The binder covers a long, largely acidic helix on its target and the greasy hollow beside it, which is lined by nearby loops and strands. The target is an SRPBCC domain-containing protein from Bacteroidota, possibly one domain of a longer chain. The binder is a nanobody. A structure prediction model supplies every pose and every verdict on binding here; no assay has tested them, and whether any design truly binds is unknown.

Target sequence: MKTSTITIEILAPIQAVWKALSTTEGMKAWLDWLKVETDWLQNSPVVFTCFDKKGEILEYKGEKMIFKGIIESKMENKEITFDYPEQLAGIIKERYTLNEINAGATSVSFTQTCTDEKAQSQEEDQKQLMEMLKTKLEEK

Starting nanobody sequence: QVQLQESGGGLVQAGGSLRLSCAASGNTDSINRMGWYRQAPGKEREFVAGIMQDIITYADSVKGRFTISRDNAKNTVYLQMNSLKPEDTAVYYCAAGPWGFFAYYWGQGTQVTVSS

Modelled complex:
């Protein structure tokens, strides 16, 4: 197993960053290929379904990309953690930690635990995902 | 199931240029990102350049010298490598995947050798 953390600064208020990571509409805004099904409560199940360009459920190595997870912890404007017991696509755990820099800037730390196979691309995958979040939140 | 085929490697003098291509076939509707990694003898595989949707990233060591581009109609990604240095010598691997947090499909690699 391999754990990696990427930290970025986003020029947006912490509440806007939190919404993007902790609500269905917020995640959809920067991950428009993703469907999220959950009540967003700590210890509740969450299901992420990934779609391809034709609107069909994505398949990777013969498996449908339906991530069944648990919201392990949720602390408003501070942290949200997802566990994936089935380890689909090599992803085991994902944590987002927020720290306010000032009223218009937020530090986001993204920590991911993955399998050794996923680890070959883990850091760059994390960087790309965080850049998508940053780009979306800074574009107004 | 996605297959990746790299081409365009070879021997080039320092300061020269090469253009790598990677063509994807199979279930290409599942590909949202494509990129390049490289591995020099005795070293770990390292990221070179990637493209996901409209976001392009480069390793610091190649920024300003290498350019990644994509032809979506052909499901092909290109790496234009300019101002090549001997330290760019490596096997270059194409990688592709559905999204930024999933494992890549990998090509077999193409050798790039930069002589002094």

Residues are numbered sequentially along each chain. In the starting model, the binder's Arg33 (CDR1) forms a salt bridge with the target's Asp125, and its CDR2 residues Met52 and Ile55 lie along the same helix, near Gln128, Glu131 and Met132. CDR3 fills the hollow: Trp99, Phe101 and Phe102 sit among the target's Trp33, Cys50, Leu58, Met65, Phe67 and Ile91. Each mutant below is compared with the parent sequence, meaning the best design so far.

## Mutant 1: W99Y and A103L

Does the mutant with W99Y and A103L hold on to the target more tightly?

Prediction: Seemingly yes, and both edits are carried forward. Both positions are in CDR3. Trp99 rests on the target's Trp33, Cys50 and Leu58, while Tyr99 keeps Trp33 alone. Ala103 touches Tyr60 and bonds to it through its backbone; Leu103 reaches Tyr60, Met65 and Ala89. Leucine's larger nonpolar side chain probably suits this greasy patch, though the edits are tested only as a pair.

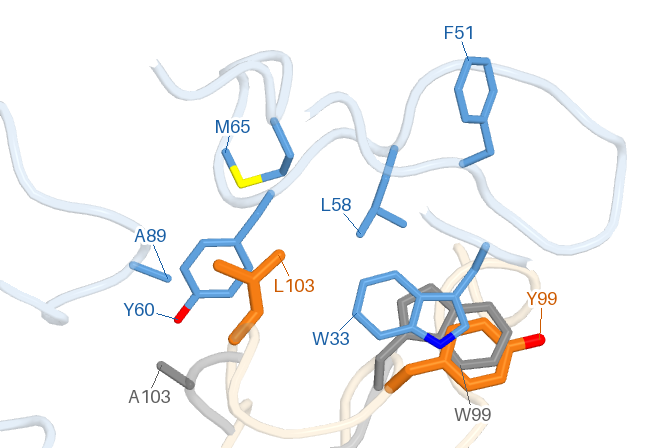
W99Y and A103L, with the old side chains in gray, the new ones in orange and the target's Trp33, Phe51, Leu58, Tyr60, Met65 and Ala89 in blue; the old binder is laid onto the new pose. The close-ups each come from a single predicted structure, whose polar contacts are dashed; the description keeps to bonds found in a majority of the models.

## Mutant 2: Y104G and Y105R

Is the pair Y104G and Y105R an upgrade?

Prediction: No, a large downgrade, so the parent sequence stays. In the parent, Tyr104 lies against the target's Ser121 and Asp125, hydrogen-bonds to Asp125, and makes a backbone hydrogen bond to Tyr60. Its neighbor Tyr105 also leans on Tyr60. The model cannot place either replacement reliably. Glycine has no side chain to stand in for Tyr104's, which may be part of the problem.

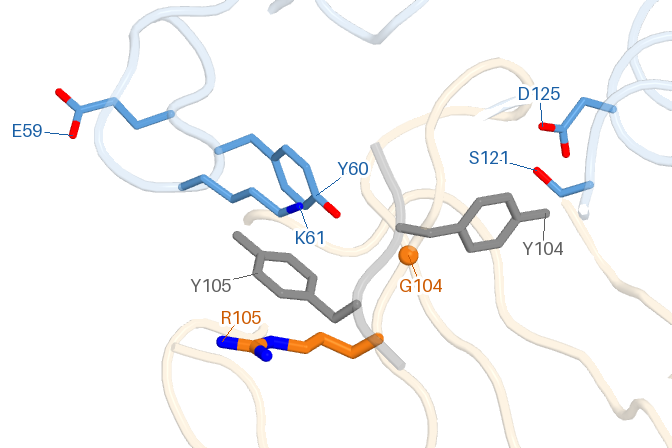
Y104G and Y105R, drawn with the target's Glu59, Tyr60, Lys61, Ser121 and Asp125.

## Mutant 3: L103I and Y104R

Is predicted binding to the target enhanced by L103I together with Y104R?

Prediction: No, diminished, and the parent sequence is kept. Leu103 covers the target's Tyr60, Met65 and Ala89, and Tyr104 still contacts Ser121 and Asp125. With both edits, neither new side chain settles into a dependable position. Arginine's positive charge could in principle suit Asp125, so charge alone does not account for the result, and the contacts leave it unexplained.

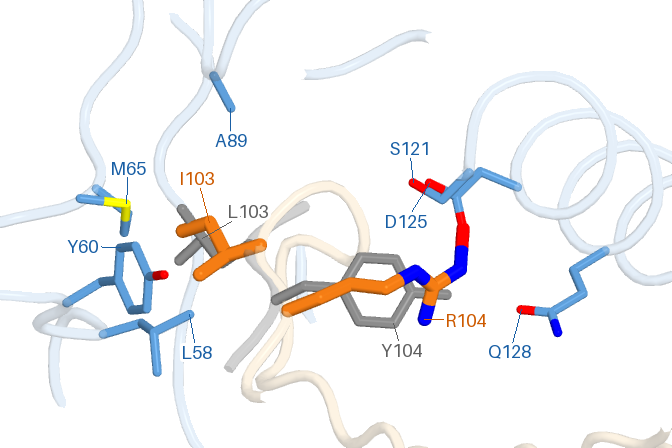
L103I and Y104R, drawn with the target's Leu58, Tyr60, Met65, Ala89, Ser121, Asp125 and Gln128.

## Mutant 4: D29F, G100P and F101G

Could you be kind and say whether, after D29F, G100P and F101G, the binder attaches to the target better than before?

Prediction: Yes, it attaches far better, and all three edits are carried forward. In CDR1, Phe29 stays against the target's Lys54 but gives up Asp29's salt bridge. In CDR3, Pro100 rests firmly on Trp33 and Leu129, which Gly100 only grazes, and Gly101 gains a backbone hydrogen bond to Asp125 in place of Phe101's faint touches. The binder shifts, bringing its Arg33 and Tyr37 onto Glu124, while Leu103 leaves Tyr60 and Met65. Proline's extra nonpolar surface may help, but the three edits cannot be separated.

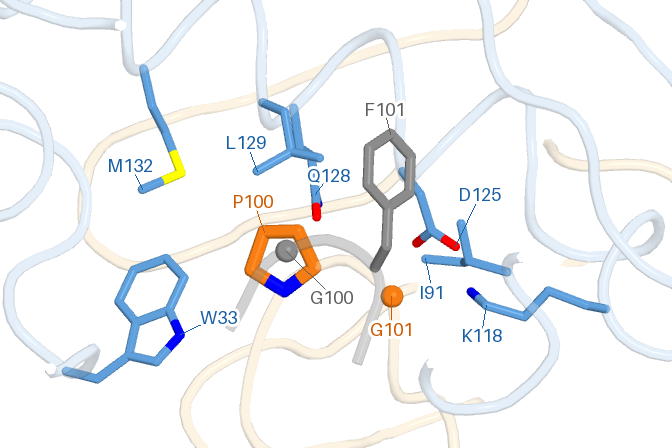
G100P and F101G, drawn with the target's Trp33, Ile91, Lys118, Asp125, Gln128, Leu129 and Met132.

## Mutant 5: S30E and Y99R

Does combining S30E with Y99R improve binding to the target?

Prediction: No, it makes binding far worse, and the parent sequence stays. Ser30, in CDR1, has a faint contact with the target's Leu58, and Glu30 has none that lasts. Tyr99 touches Trp33, Phe51 and Leu58 and hydrogen-bonds to Phe51's backbone; Arg99 keeps Trp33 and adds a salt bridge with Glu94. The pose moves, and the binder's Arg33 and Tyr37 lose Glu124. One new salt bridge probably does not repay those losses.

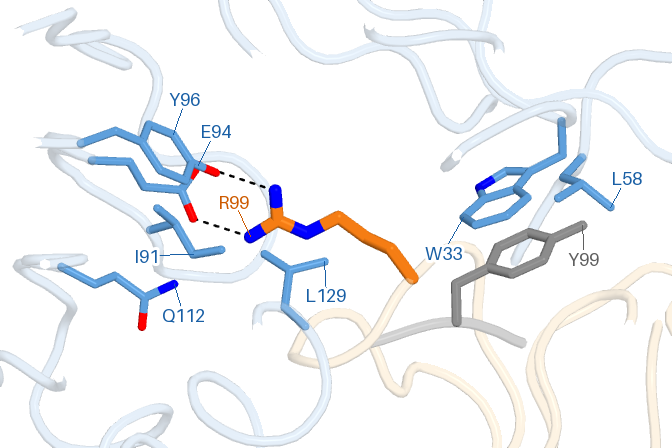
Y99R, drawn with the target's Trp33, Leu58, Ile91, Glu94, Tyr96, Gln112 and Leu129.

## Mutant 6: I55V and Y104R

Does the mutant with I55V and Y104R hold on to the target more tightly?

Prediction: Seemingly not; its grip loosens greatly, and the parent sequence stays. In CDR2, Val55 still lies on the target's Glu131 and Thr135 and also meets Met132. Tyr104 gives up Tyr60 and Met65, while Arg104 gains a salt bridge with Asp125. Elsewhere, Arg33 loses its salt bridge with Glu124, and Tyr37 leaves Ser121 and Glu124. Perhaps the second arginine's charge pairing costs more contact than it brings.

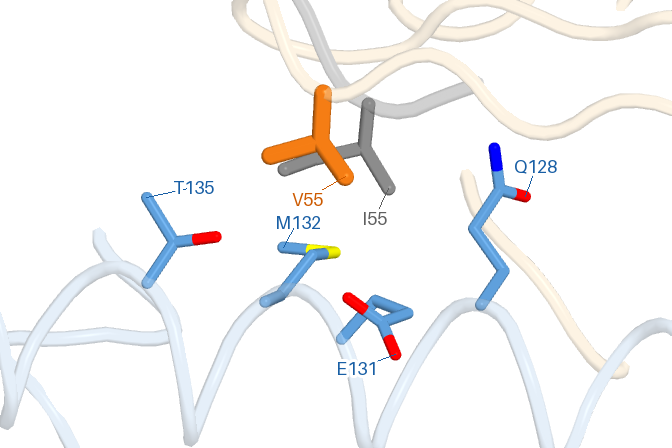
I55V, drawn with the target's Gln128, Glu131, Met132 and Thr135.

## Mutant 7: R33D and Y99K

Is the pair R33D and Y99K an upgrade?

Prediction: No, a large downgrade, and neither edit is kept. Arg33 forms salt bridges with the target's Glu124 and Asp125 and a hydrogen bond to Gln128. Tyr99 occupies the patch of Trp33, Phe51 and Leu58. Neither replacement has a trustworthy position in the model. The likely trouble at position 33 is charge: aspartate is negative, like the two acids it would face.

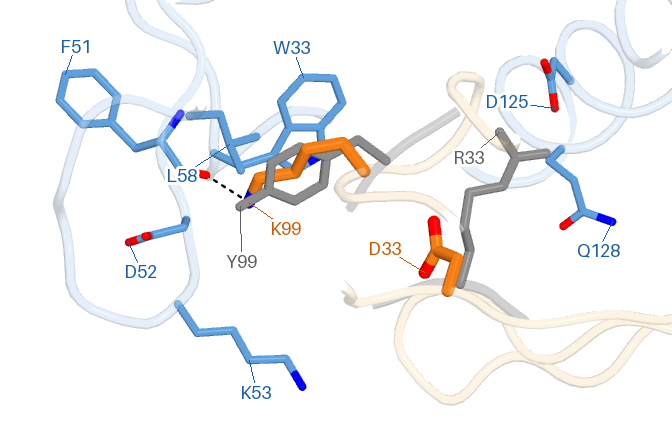
R33D and Y99K, drawn with the target's Trp33, Phe51, Asp52, Lys53, Leu58, Asp125 and Gln128.

## Mutant 8: I55S and P100E

Is predicted binding to the target enhanced by I55S together with P100E?

Prediction: No, strongly diminished, so the parent sequence remains. Ile55 rests on the target's Glu131 and Thr135, but Ser55 finds no lasting contact. Pro100 sits on Trp33 and Leu129, whereas Glu100 merely brushes Asp125. The pose shifts: Leu103 regains Tyr60, but Tyr37 loses Glu124 and Phe47 loses Glu123. Both edits swap a nonpolar side chain for a polar or charged one, a plausible reason for the drop.

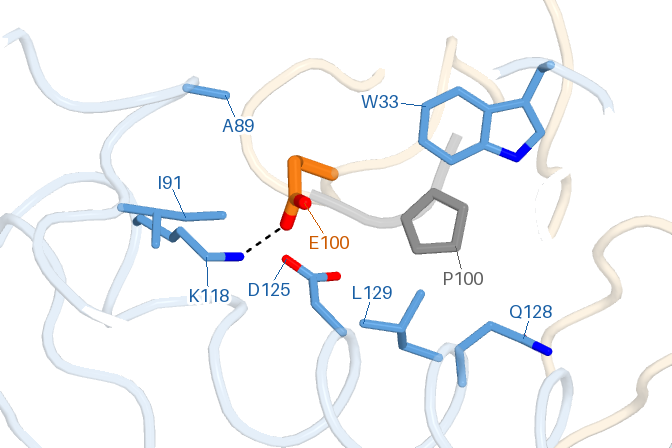
P100E, drawn with the target's Trp33, Ala89, Ile91, Lys118, Asp125, Gln128 and Leu129.

## Mutant 9: A59E and L103Y

Could you be kind and say whether, after A59E and L103Y, the binder attaches to the target better than before?

Prediction: No, it attaches far less well, and the parent sequence stays. Ala59, at the end of CDR2, lightly touches the target's Glu123 and Lys127; Glu59 has no steady partner. Leu103 grazes Ser121 and Glu124, while Tyr103 moves onto Tyr60 and Ala89. Phe29, Pro100 and Phe102 also pick up contacts, yet Tyr37 loses Glu124 and Phe47 loses Glu123. The gains in the hollow seem not to offset the losses on the helix.

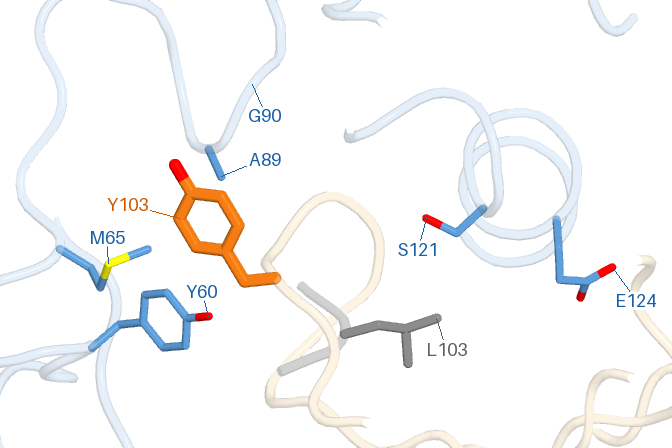
L103Y, drawn with the target's Tyr60, Met65, Ala89, Gly90, Ser121 and Glu124.

## Mutant 10: M52A, Q53K and I55V

Does the CDR2 trio M52A, Q53K and I55V improve binding to the target?

Prediction: No, it makes binding far worse, and none of the three is kept. Met52 covers the target's Trp33 and Gln128, but Ala52 just skims Gln128. Position 53 stays at the edge, near Asp32, with either side chain. Val55 holds Glu131 but not Thr135. Phe47 also leaves Glu123, and Thr57 leaves Lys127 and Gln128. Ala52 and Val55 are both smaller than what they replace, so lost nonpolar surface is a reasonable suspect.

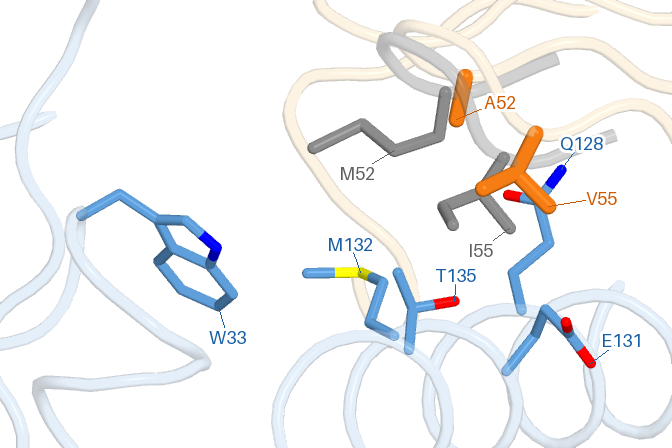
M52A and I55V, drawn with the target's Trp33, Gln128, Glu131, Met132 and Thr135.

## Mutant 11: R33N, I55S and P100K

Does the mutant with R33N, I55S and P100K hold on to the target more tightly?

Prediction: Seemingly not; its grip loosens greatly, and the parent sequence stays. The edits remove Arg33's salt bridges with the target's Glu124 and Asp125, Ile55's contact with Glu131 and Thr135, and Pro100's seat on Trp33 and Leu129. The model finds no reliable place for any of the new side chains. Asparagine is uncharged and cannot replace arginine's salt bridges, which may account for some of the loss.

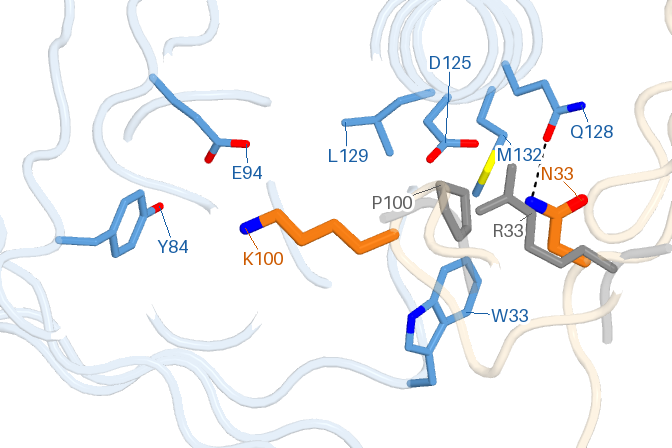
R33N and P100K, drawn with the target's Trp33, Tyr84, Glu94, Asp125, Gln128, Leu129 and Met132.

## Mutant 12: Y99W, G101F and Y104R

Is the CDR3 trio Y99W, G101F and Y104R an upgrade?

Prediction: No, a large downgrade, and the parent sequence stands. Trp99 keeps the target's Trp33 but loses Phe51 and Leu58. Phe101 contacts Trp33 and Leu88, replacing Gly101's backbone hydrogen bond to Asp125. Arg104 bonds to Ser121 and Asp125 but leaves Tyr60 and Met65. The pose shifts, and Arg33 and Tyr37 lose Glu124. Two larger aromatic side chains may crowd the loop, though the trio is not separated.

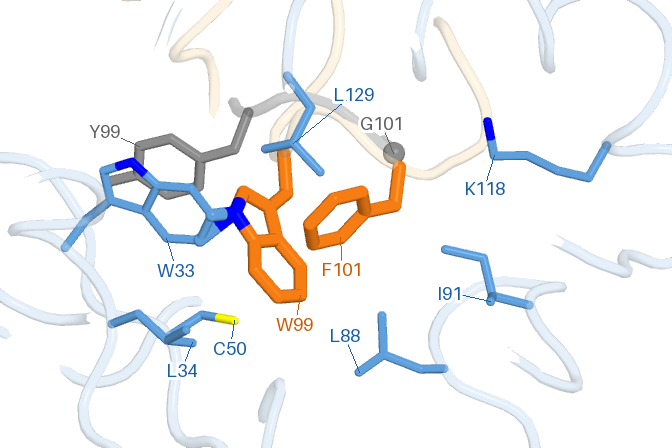
Y99W and G101F, drawn with the target's Trp33, Leu34, Cys50, Leu88, Ile91, Lys118 and Leu129.

## Mutant 13: I51H and T57S

Is predicted binding to the target enhanced by I51H together with T57S?

Prediction: No, strongly diminished, and neither edit is carried forward. Ile51 skims the target's Gln128, and His51 has no steady contact. Thr57 lies on Lys127 and Gln128; Ser57 instead hydrogen-bonds to Glu124. Leu103 gains Tyr60 and Glu117, but Arg33 and Tyr37 lose Glu124, and the binder's Arg70 comes near the like-charged Lys53. Serine lacks threonine's methyl group, which may explain the contact lost at 57.

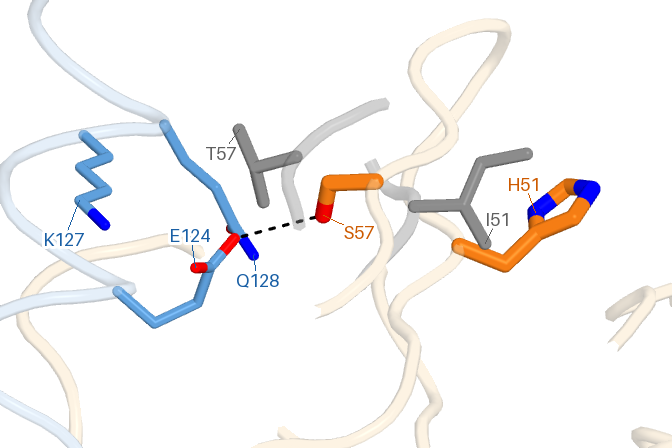
I51H and T57S, drawn with the target's Glu124, Lys127 and Gln128.

## Mutant 14: F29W and Y58N

Could you be kind and say whether, after F29W and Y58N, the binder attaches to the target better than before?

Prediction: No, it attaches less well, so the parent sequence is retained. Trp29 lies against the target's Lys54 just as Phe29 does. In CDR2, Tyr58 makes a backbone hydrogen bond to Lys127, and Asn58 manages only a light touch there. That missing bond is the clearest change in the contacts, so it may matter, but the pair does not prove it.

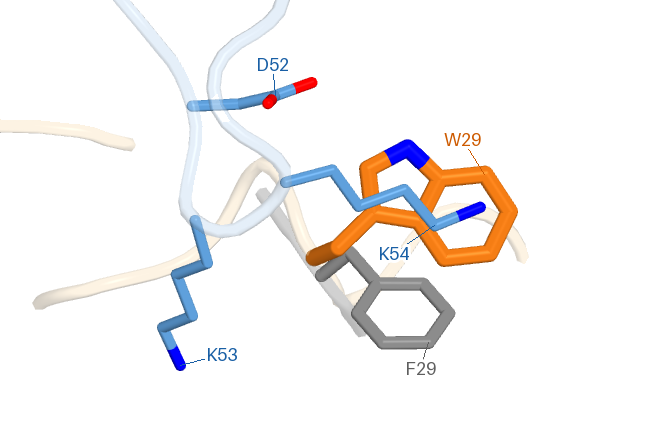
F29W, drawn with the target's Asp52, Lys53 and Lys54.

## Mutant 15: F29D and T57V

Does combining F29D with T57V improve binding to the target?

Prediction: Yes, and both edits are carried forward, which returns position 29 to its starting residue. Asp29 has no steady contact, whereas Phe29 rests on the target's Lys54. Val57 covers Lys127 and Gln128 as Thr57 does. Nearby in the hollow, Pro98 gains Tyr60, and Phe102 trades Ala89 for Leu58 and Tyr60, while Tyr104 leaves Tyr60. These contacts do not clearly explain the gain or say which edit brings it.

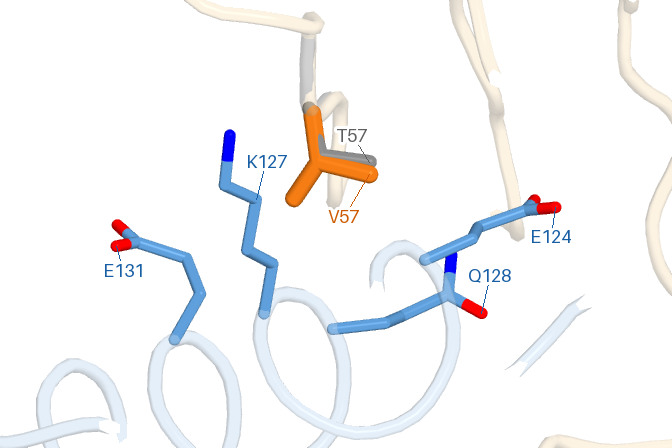
T57V, drawn with the target's Glu124, Lys127, Gln128 and Glu131.

## Mutant 16: N32G, I55V and P98A

Does the mutant with N32G, I55V and P98A hold on to the target more tightly?

Prediction: Seemingly not; its grip loosens greatly, and the parent sequence stays. Asn32, in CDR1, hydrogen-bonds to the target's Lys53, and Gly32 has no steady contact. Val55 keeps Glu131, Met132 and Thr135 and adds a backbone hydrogen bond to Gln128. Pro98 sits on Leu58 and Tyr60; Ala98 barely reaches Leu58. The pose shifts, and Arg33 loses its bonds to Glu124 and Gln128. Glycine has no side chain to replace asparagine's, a likely part of the loss.

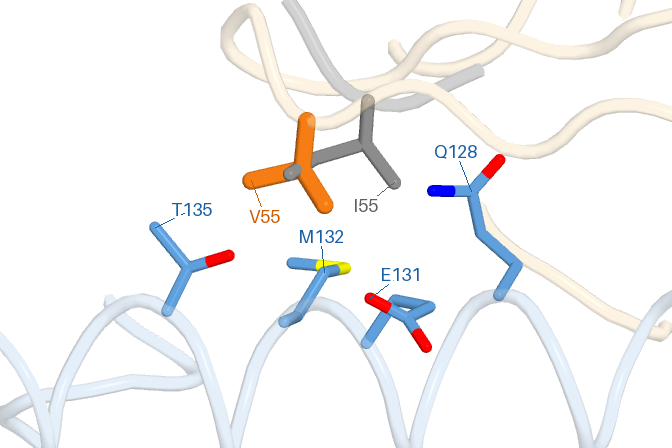
I55V, drawn with the target's Gln128, Glu131, Met132 and Thr135.

## Mutant 17: N32R, F102L and L103G

Is the trio N32R, F102L and L103G an upgrade?

Prediction: No, a large downgrade, and all three edits are dropped. Arg32 still touches the target's Lys53 but loses the hydrogen bond. Phe102 fills the space among Cys50, Leu58, Tyr60, Met65 and Phe67, while Leu102 keeps just the last two. Gly103 loses Leu103's contact with Glu117 and its backbone hydrogen bond to Tyr60. Arg33 and Tyr37 also lose bonds to Glu124. Leucine is smaller than phenylalanine and not aromatic, which may leave the hollow less well filled.

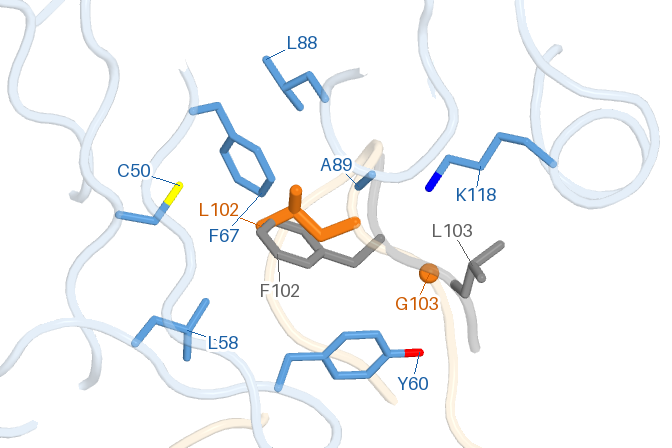
F102L and L103G, drawn with the target's Cys50, Leu58, Tyr60, Phe67, Leu88, Ala89 and Lys118.

## Mutant 18: I51G and P98A

Is predicted binding to the target enhanced by I51G together with P98A?

Prediction: No, strongly diminished, and the parent sequence stays. Gly51 gains a backbone hydrogen bond to the target's Glu124, where Ile51 just skims Gln128. Ala98 keeps Leu58 but loses Tyr60. Phe102 moves off Leu58 and Tyr60 toward Ala89, and Tyr58 loses its backbone hydrogen bond to Lys127. Alanine offers less nonpolar surface than proline, which perhaps weakens this side of the hollow.

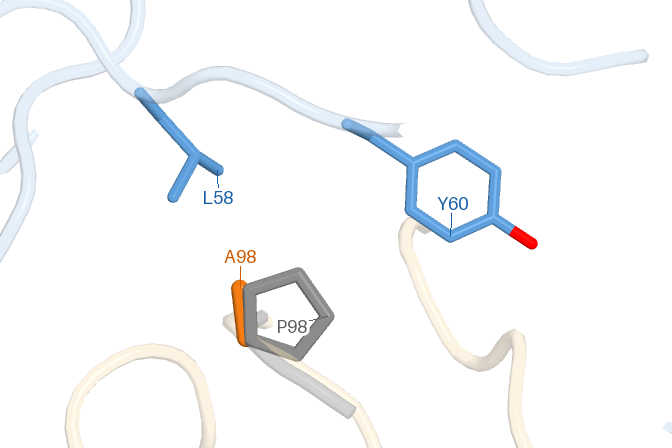
P98A, drawn with the target's Leu58 and Tyr60.

## The best design

The best design overall is the parent sequence left by F29D and T57V. It differs from the start by T57V, W99Y, G100P, F101G and A103L, and is predicted to bind far better.

Final nanobody sequence: QVQLQESGGGLVQAGGSLRLSCAASGNTDSINRMGWYRQAPGKEREFVAGIMQDIIVYADSVKGRFTISRDNAKNTVYLQMNSLKPEDTAVYYCAAGPYPGFLYYWGQGTQVTVSS

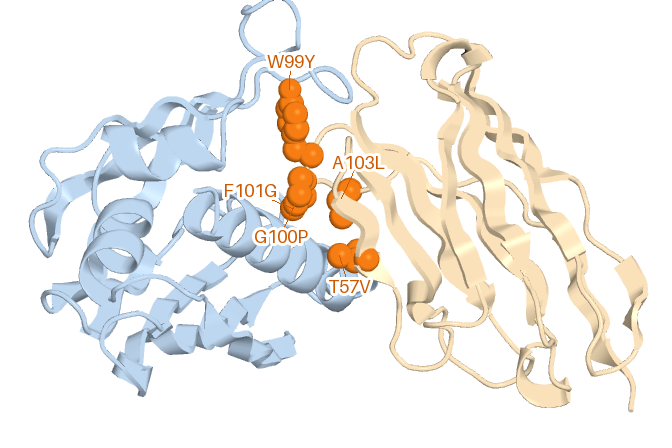
The whole final complex, with the target in pale blue, the binder in pale orange and the side chains that differ from the start shown as orange spheres.

## What this target wants from a binder

Every mutant carries at least two edits, so these lessons describe what the predictions favor, not the proven effect of any one residue.

Facing the helix, they favor a positive charge at binder position 33, where Arg33 meets the target's Glu124 and Asp125. Aspartate and asparagine there both appear in much weaker mutants. More positive charge is not automatically better: Arg104 appears in three losing mutants, two of which show it paired with Asp125. Tyrosine is the favored residue at 104.

Along CDR2, the predictions favor nonpolar side chains at 52, 55 and 57. Met52, Ile55 and Val57 lie over the target's Trp33, Lys127, Gln128, Glu131, Met132 and Thr135. Serine at 55 or 57 and alanine at 52 occur only in losing combinations. So does Val55, although it keeps much of isoleucine's contact, so its own effect stays uncertain.

In the hollow, the favored set is Pro98, Tyr99, Pro100, Gly101, Phe102 and Leu103, which together meet Trp33, Leu58, Tyr60 and their neighbors. Charged residues at 99 or 100, and smaller ones at 98 or 102, accompany large predicted losses. At the rim, Asn32 is favored beside Lys53. Position 29 gives no firm rule, since both phenylalanine and aspartate arrive in improved mutants.

The broad advice is to match the acidic helix with one well-placed arginine, fill the hollow with nonpolar and aromatic side chains, and be wary of an edit whose new bond comes at the cost of the contacts Arg33 and Tyr37 make with Glu124.